The target was the Co2+/Mg2+ efflux protein ApaG from a Marinimicrobia bacterium.

Target sequence: MKNNVIITVKSKYLADKSLPQKSYFLFSYKVNILNKRADSVRLISRYWNIIDGDGNNEDIYGPGVVGQQPWIKKNERFEYTSYCPLKTPIGKMGGAFQMTKDEIEFFDVPILHFELAANQELN

Starting nanobody, numbered sequentially along the chain: QVQLVESGGGLVQVGGSLRLSCVVSGSIRGFPIMGWYRQAPGKRREMVADIFVVGTAEYAGSVKGRFTISRDNAKKTSYLQMNNVKPEDTGVYYCRLLGDDEYWGQGTQVTVSS

Co-folded model of the target and the binder:
């Protein structure tokens, strides 16, 4: 069943904020959440799976995003930027947001894995 | 169980100096951005300074040239050196981390008196 909540993510390598010779590669990721449902939804918690270029796997769970649990109205967007350091120049992130329309029933909105790559987005 | 503990706040005379510290404890996935924000009575919380792991710093225009942010990555600590303070610098100063999420300290009061 479709959730009618559309999540898109744009990542960017921050070369001036990275130290490749010390295996430190910093990325930003900008998340855009569009509510195409007929009702408002609230973002309750986040899950991220992070896989680096060596295949190391990390799972992160936490309440909200950037200290917020926003209500997103019909046809509204919520956008935020967060940061992910990797020990390798390439990796990927994906996961899910847990949401609710009534704070009684909860559902997950999947976030397909997107690439984190230090070769800068090839324009 | 991430904790941010600020220290160094207090009373300072106009034109004087004060140094704030923030120590991070707990388990998080690195500390990409450490920073300081402040809130004056009746106003919104505003950015003062941010600093990345590599030492690159960004400042609000109102404090540029007077305040310096630094960090000690080994001690998980950031510092805000406040020089030539003005009455407008009065407020509660909050330590901030930004990474996969946003974390805040409880704040430390800075009061600038003439």
């Amino acid at each position: 069943m479709k959730n009618n909540v559309i999540i898109t993510v744009k990542s960017k390598y921050l070369a001036d904020k990275s130290l490749p010779q010390k295996s430190y590669f910093l990325f930003s990721y900008k998340v855009n959440i569009l509510n195409k449902r007929a009702d408002s939804v609230r973002l309750i918690s986040r899950y991220w799976n992070i896989i680096d270029g060596d295949g190391n796997n990390e799972d992160i769970y936490g309440p909200g995003v950037v200290g917020q649990q926003p209500w997103i109205k019909k046809n509204e967007r919520f956008e935020y930027t967060s940061y992910c350091p990797l020990k390798t120049p390439i990796g990927k992130m994906g996961g899910a947001f847990q949401m609710t329309k009534d704070e009684i029933e909860f559902f997950d909105v999947p976030i397909l894995h997107f690439e984190l790559a230090a070769n800068q987005e090839l324009n | 169980q991430v904790q941010l503990v600020e220290s160094g706040g207090g009373l300072v005379q106009v034109g004087g100096s004060l140094r704030l510290s923030c120590v991070v404890s707990g388990s998080i996935r690195g500390f990409p951005i450490m920073g300081w924000y402040r809130q004056a009575p009746g106003k919104r919380r505003e950015m003062v300074a941010d600093i990345f792991v590599v030492g690159t710093a960004e400042y609000a225009g109102s404090v540029k040239g007077r305040f310096t942010i630094s960090r000690d990555n080994a001690k998980k600590t950031s510092y805000l050196q406040m020089n030539n303070v003005k009455p407008e610098d009065t407020g509660v100063y909050y330590c901030r981390l930004l990474g996969d999420d946003e974390y805040w300290g409880q704040g430390t009061q800075v009061t600038v008196s003439s």

All structures and outcomes here were computed predictions, and none was tested by experiment.

The first mutant combined I33V, F52L and D100N, which seemed in the prediction to be very unfavorable to binding relative to the template, meaning the best design so far. Binder Ile33 had rested on target Tyr83, binder Phe52 on target Lys17 and Leu26, and binder Asp100 had formed a salt bridge with target Arg46. The changes trimmed the hydrophobic side chains and removed the charge. The mutant could not be placed reliably, so their separate costs were unclear.

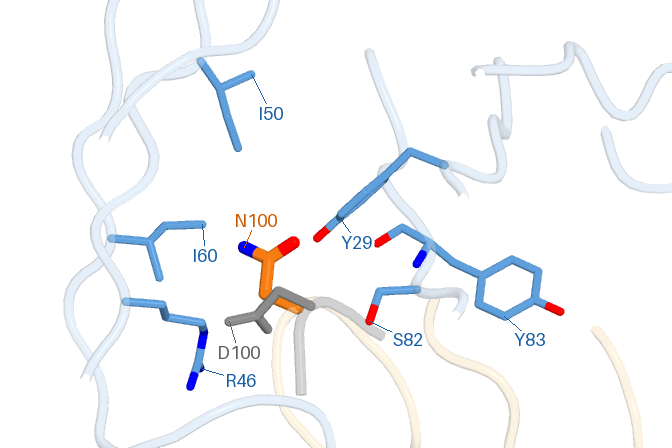
D100N laid onto the earlier pose near target Arg46, Ile60 and Ser82, with the old side chain gray, the new one orange and target residues blue. The close-ups each come from a single predicted structure, whose polar contacts are dashed; only those that persist from model to model count as bonds in the text.

Introducing R29L into CDR1 sharply lowered the predicted affinity. Binder Arg29 had lain against target Ile50, Ile60 and Pro85, pairing with target Glu58 and hydrogen bonding to the Pro85 backbone. Leucine kept no stable contact, suggesting that this patch needed arginine's reach and charged tip as well as hydrophobic surface.

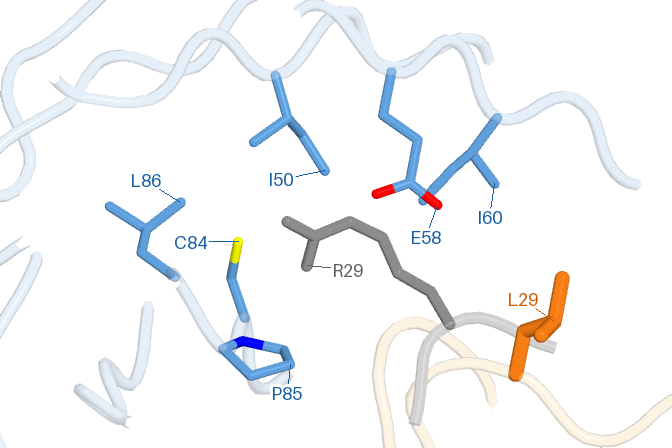
R29L beside target Ile50, Glu58, Ile60 and Pro85.

After V54R in CDR2, the binder was predicted to hold the target much more loosely than the template did. Binder Val54 had nestled against the target loop at Lys17, Ser18 and Leu19. Arginine hydrogen bonded to the backbone of target Ala15, but kept only Lys17 of its old partners. Lost packing and neighboring positive charges probably outweighed the new bond.

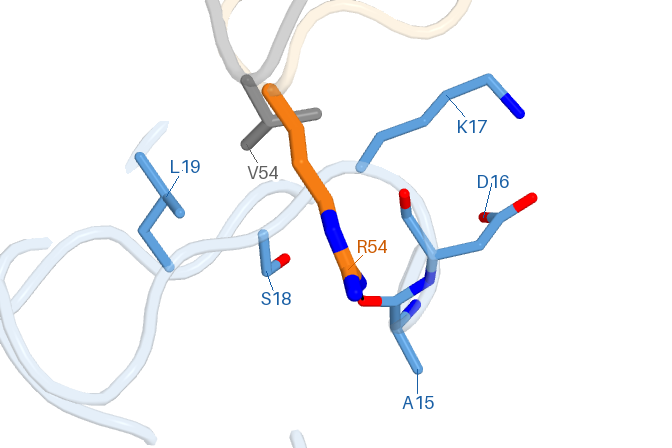
V54R along the target loop from Ala15 to Leu19.

The modelled complex with the F52T, V54L and G99E mutant was far weaker than the template's, with no dependable pose. Threonine removed the ring that had covered target Lys17 and Leu26, while leucine added bulk by the target loop. Glutamate put a charged side chain where binder Gly99, in CDR3, had hydrogen bonded backbone to backbone with target Tyr83. Any of these could have been responsible.

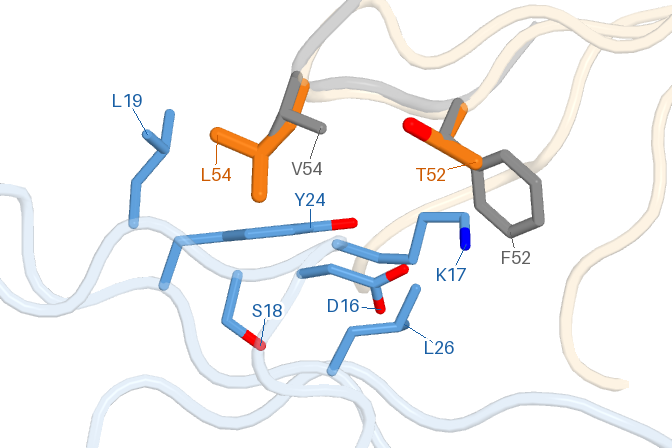
V54L and F52T laid onto the earlier pose, near target Lys17, Leu19 and Leu26.

Per the model, R29Y, I33V and V53P probably impaired recognition severely. The original binder residues had contacted target Glu58, Tyr83 and Tyr24, respectively, but the mutant's placement was uncertain. Losing Arg29 had already proved costly and might have sufficed, though proline could also have distorted CDR2.

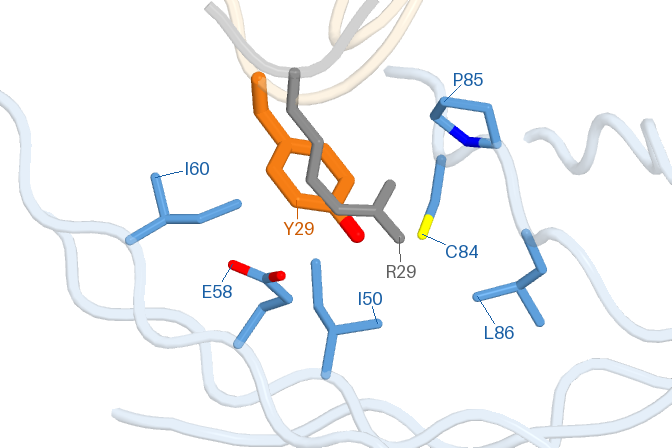
R29Y with target Ile50, Glu58, Ile60 and Pro85.

With I33E, V54H and Y103L, predicted binding went far down. Glutamate brought a charge to where binder Ile33 had met target Tyr83, and histidine set a ring where binder Val54 had fitted the target loop. Binder Tyr103 had only grazed target Arg46. Without a trustworthy pose, the first two changes were merely the likelier suspects.

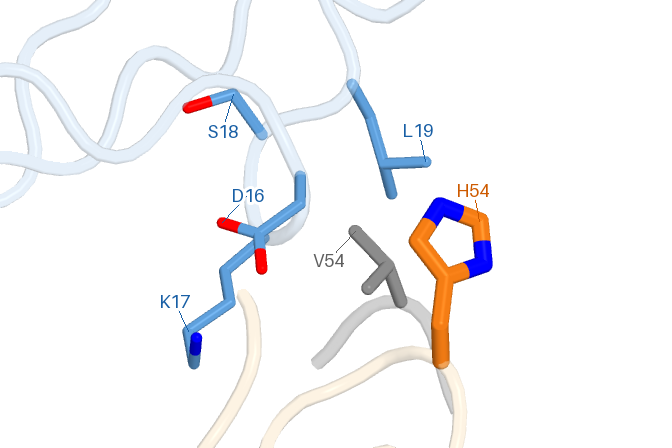
V54H beside target Asp16, Lys17, Ser18 and Leu19.

D101E, placed in the template's CDR3, seemed unfavorable to predicted binding. Like binder Asp101, glutamate formed a salt bridge with target Arg46 and hydrogen bonded to the backbone of target Val66 and Gly67, and it even added packing against Val66. The contacts did not explain the loss, although the longer side chain may have cost more to hold in place.

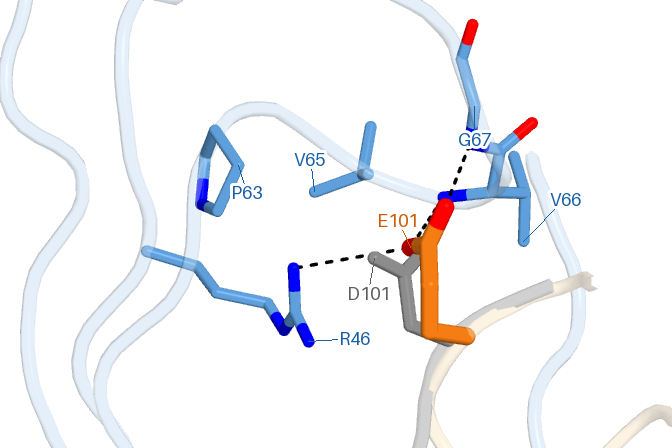
D101E with target Arg46, Val66 and Gly67.

Introducing V53I, V54R and E102L greatly reduced the computed affinity and left the binding mode unresolved. Binder Val53 had leaned on target Tyr24, and binder Glu102 on target Val66. Because V54R had been damaging alone, this mutant said little about the other positions.

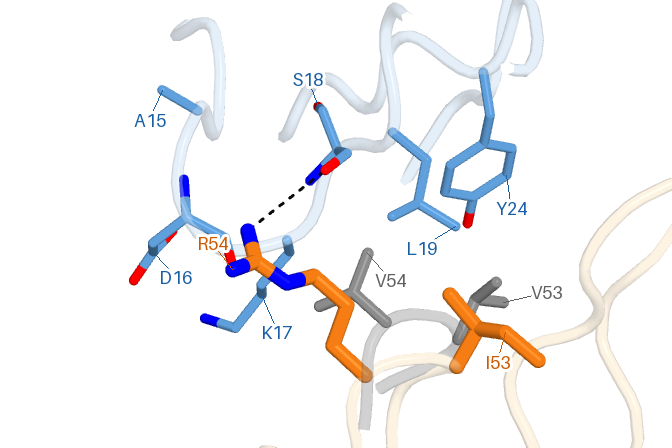
V54R and V53I near target Lys17, Leu19 and Tyr24.

After F31M, F52Y and V54N, the binder was predicted to hold the target more tightly, and this mutant replaced the starting design as the template. Binder Tyr52 preserved the aromatic packing on target Lys17 and Leu26. Binder Asn54 gave up target Ser18 but kept Lys17 and Leu19, and its small, neutral amide hydrogen bonded to the backbone of target Asp16. The binder's own Glu58 also gained a salt bridge with target Lys17. Binder residue 31 made no lasting contact before or after, which pointed toward CDR2 as the source of the gain, but none of the changes was tested alone.

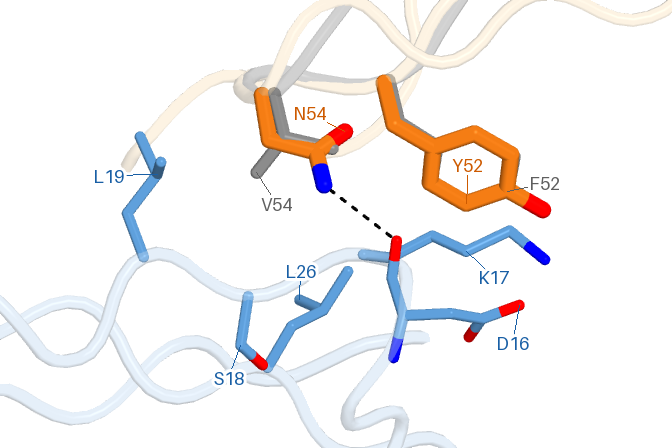
V54N and F52Y with target Asp16, Lys17, Leu19 and Leu26.

The complex with the G99W, D100Y and E102F mutant was computed to be much less tight than the new template's. These CDR3 positions had held the target at the Ser82 and Tyr83 backbone, Arg46, Ile60 and Val66. No convincing arrangement emerged, plausibly because the aromatic rings crowded a close backbone approach while the Asp100 salt bridge was lost.

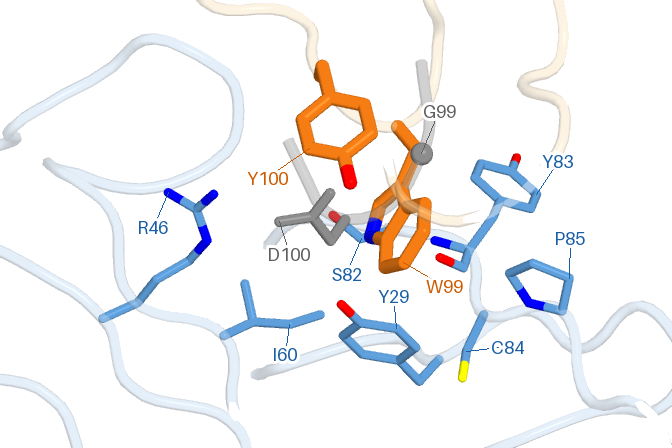
D100Y and G99W laid onto the earlier pose, near target Arg46, Ser82 and Tyr83.

According to the model, E58D in the binder's CDR2 probably left recognition intact, and the template kept its glutamate. The shorter aspartate no longer held target Lys17 or any other target residue steadily. That salt bridge therefore appeared to contribute little, as is common for ion pairs exposed to water.

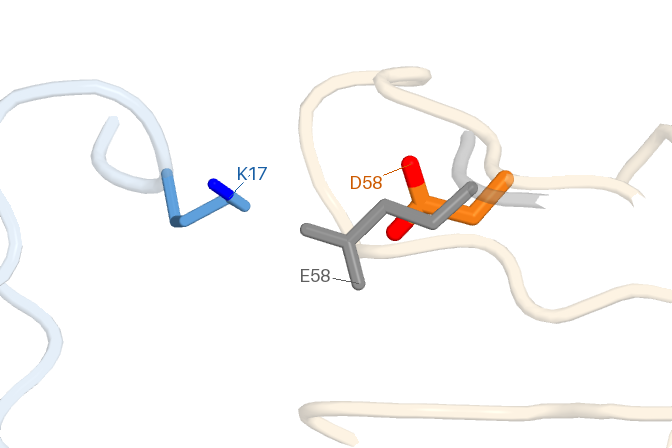
The binder's E58D change with target Lys17.

As for P32Y in CDR1, predicted binding fell steeply. Binder Pro32 had sat among target Leu26, Tyr83 and Pro85, whereas the mutant found no secure position. Tyrosine may have been too large for that hydrophobic niche, or the loop may have needed proline's rigidity.

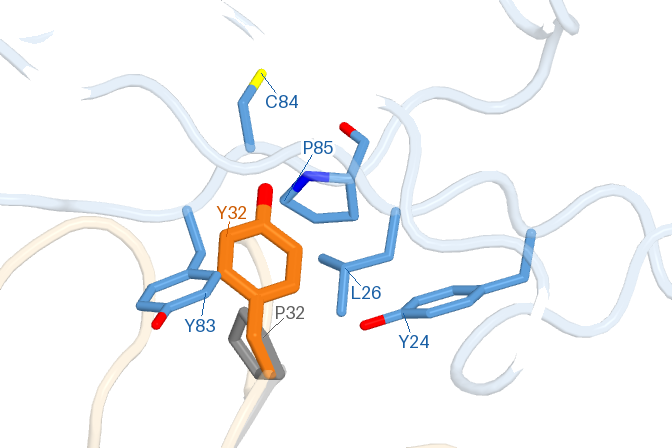
P32Y laid onto the earlier pose, among target Leu26, Tyr83 and Pro85.

G30S, also in CDR1, appeared favorable to modelled binding and was carried forward into the template. Binder Gly30 had made no persistent contact, while serine packed against target Pro85. The small side chain probably filled spare room, and it may also have steadied the loop next to binder Arg29, since serine allows fewer backbone conformations than glycine.

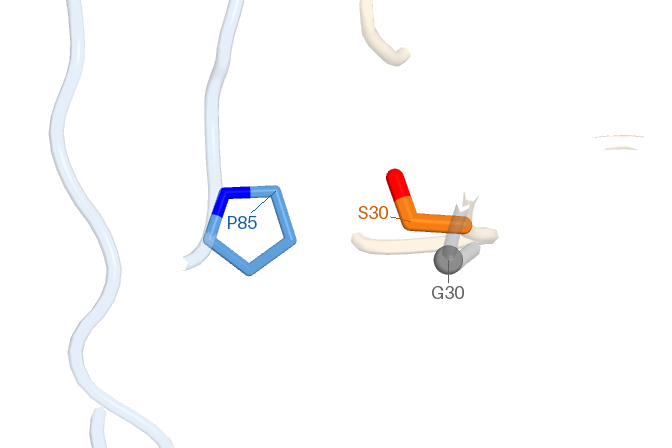
G30S beside target Pro85.

Introducing N54Y, G99S and D100V into this template cut the predicted affinity heavily. The changes removed the amide that had bonded to target Asp16, added a side chain at the backbone pairing with target Tyr83, and took away an acidic partner of target Arg46. The pose was too uncertain to show what the new residues did.

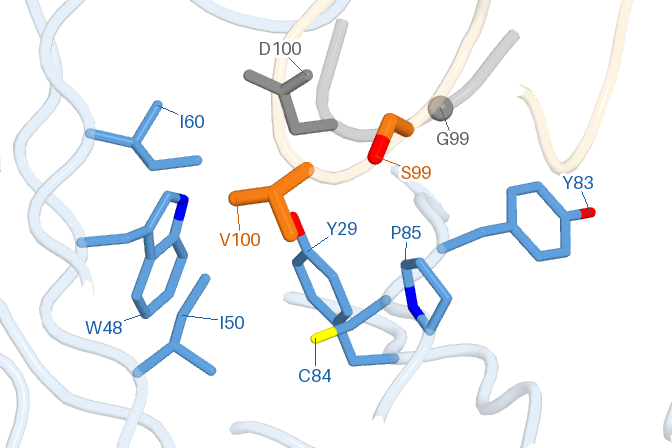
D100V and G99S near target Ile60, Tyr83 and Pro85.

After R29L, Y52W and E102T, the binder was expected to grip far more loosely than the template, and it could not be placed with confidence. R29L again removed the salt bridge to target Glu58, which could have accounted for the drop. Whether tryptophan suited target Lys17 and Leu26, or threonine suited target Val66, remained open.

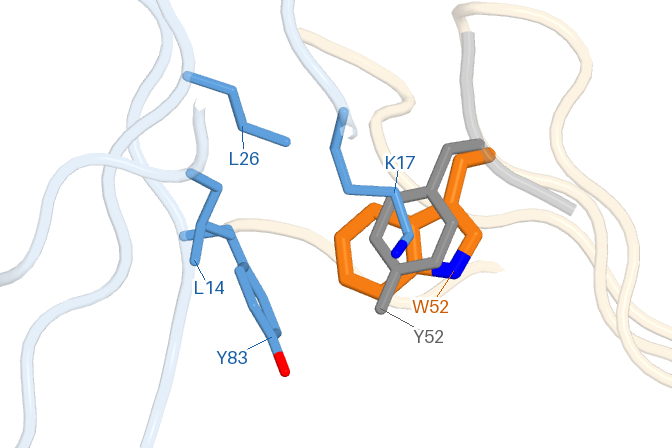
Y52W with target Leu14, Lys17, Leu26 and Tyr83.

The predicted complex with the Y52Q, G99A and D100K mutant was much weaker than the template's, and the binder sat differently. Binder residue 52 left target Lys17 and Leu26 for Ile51 and Asn57, and binder Ala99 only brushed target Gly53 and Ile90 instead of pairing with Tyr83. Binder Lys100 formed a salt bridge with target Asp54 and touched Thr88. Reversing the charge opposite target Arg46 may have helped dislodge the original pose.

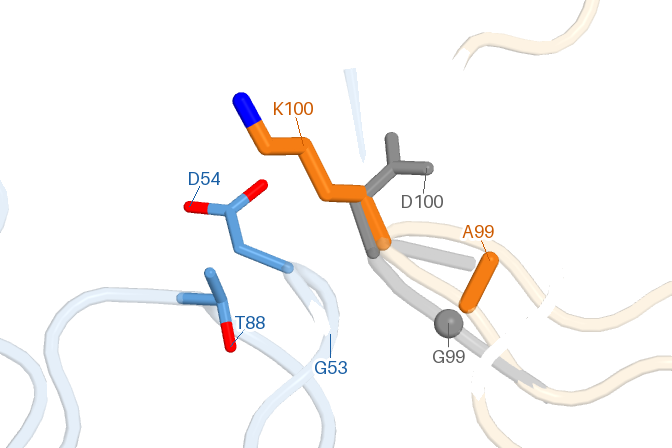
D100K and G99A, with the old binder laid onto the new pose, near target Gly53, Asp54 and Thr88.

Per the model, R29L, P32V and N54D probably did great harm to recognition. No reliable pose remained to interpret. Beyond the familiar loss of binder Arg29, valine replaced the proline seated on target Leu26 and Tyr83, and aspartate could not donate a hydrogen bond as asparagine may have done to the target Asp16 backbone.

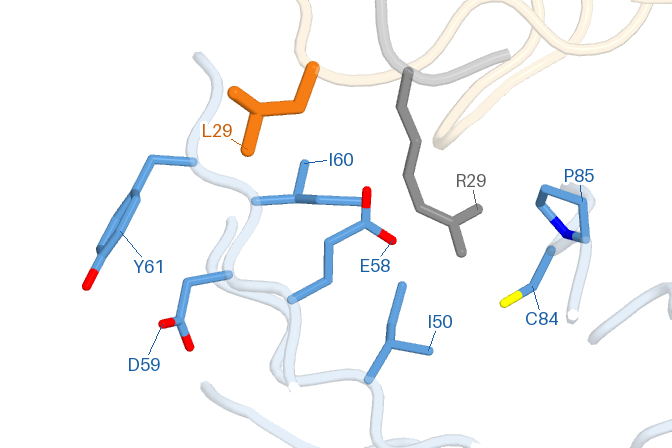
R29L near target Ile50, Glu58, Ile60 and Pro85.

With I33V, E58Q and D101W, computed binding dropped a long way. Binder Val33 still reached target Tyr83, while binder Gln58 only skimmed target Lys17, giving up a salt bridge that had already looked dispensable. Binder Trp101 spread over target Arg46, Pro63, Gly64, Val65 and Gly67, but lacked aspartate's salt bridge and backbone hydrogen bonds. Binder Arg29 also slipped off target Ile50, and the bond to target Ser82 passed from binder Asp100 to Gly99. The added packing apparently could not replace the polar anchoring.

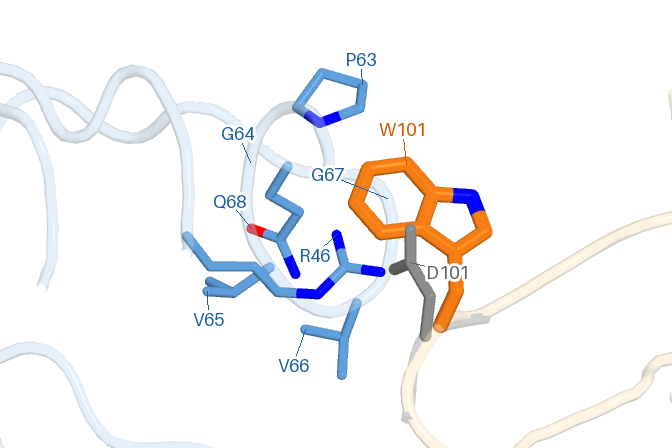
D101W with target Arg46 and the stretch from Pro63 to Gln68.

R29F, G99Q and D101S together seemed strongly unfavorable to predicted binding. Binder Phe29 lay on target Pro85 and Lys87, abandoning Ile50, Glu58 and Ile60. Binder Ser101 kept a bond to the target Val66 backbone but lost Arg46 and Gly67. Binder Gln99 retained the backbone pairing with target Tyr83 and touched Pro85, although binder Pro32 came away from Tyr83. A side chain could thus fit at position 99, and the lost salt bridges were the more plausible cause.

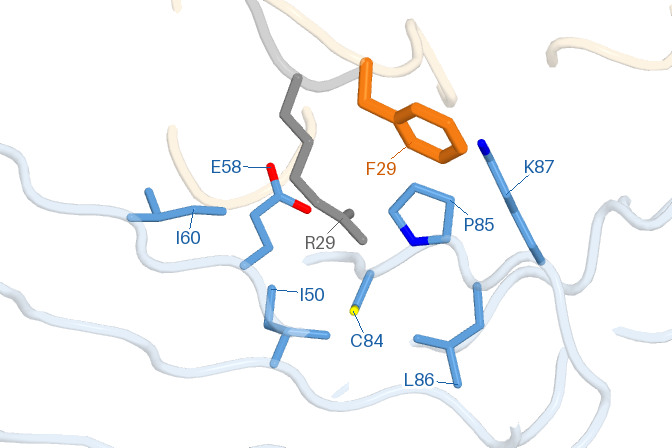
R29F with target Glu58, Ile60, Pro85 and Lys87.

The best design carried G30S, F31M, F52Y and V54N. It was predicted to bind far better than the starting nanobody, with a confidently modelled interface.

Final sequence: QVQLVESGGGLVQVGGSLRLSCVVSGSIRSMPIMGWYRQAPGKRREMVADIYVNGTAEYAGSVKGRFTISRDNAKKTSYLQMNNVKPEDTGVYYCRLLGDDEYWGQGTQVTVSS

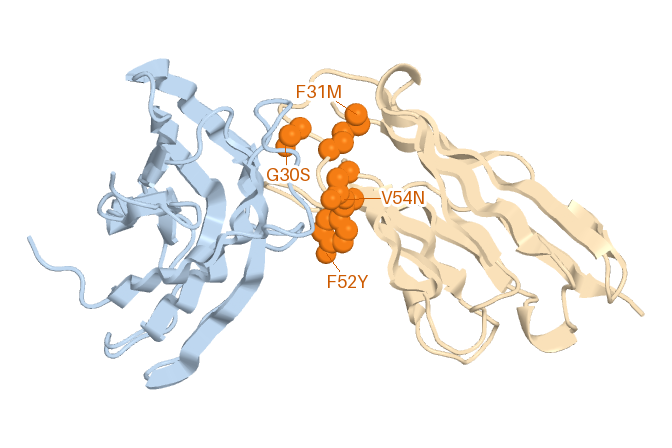
The final complex, with the target pale blue, the binder pale orange and side chains that differ from the start as orange spheres.

Overall, the predictions favored charged anchors of the right length. In CDR1, this meant Arg29 reaching across target Ile50 and Ile60 to target Glu58. In CDR3, it meant Asp100 and Asp101 facing target Arg46, with aspartate preferred even over glutamate at 101. Between these anchors, binder Pro32, Ile33 and Leu98 packed around target Tyr83, binder Gly99 paired with its backbone, and a small serine at binder position 30 met target Pro85. In CDR2, the favored combination was an aromatic ring at 52 against target Lys17 and Leu26, with a compact, neutral hydrogen bonding residue at 54 for the target Asp16 backbone.

The predictions argued against a hydrophobic replacement for binder Arg29, a large ring at 32 and arginine at 54. Mutants that removed the CDR3 aspartates or replaced Gly99 also fared poorly, though always alongside other changes. Binder Glu58 tolerated shortening, so a salt bridge in the model did not by itself mark a position as essential.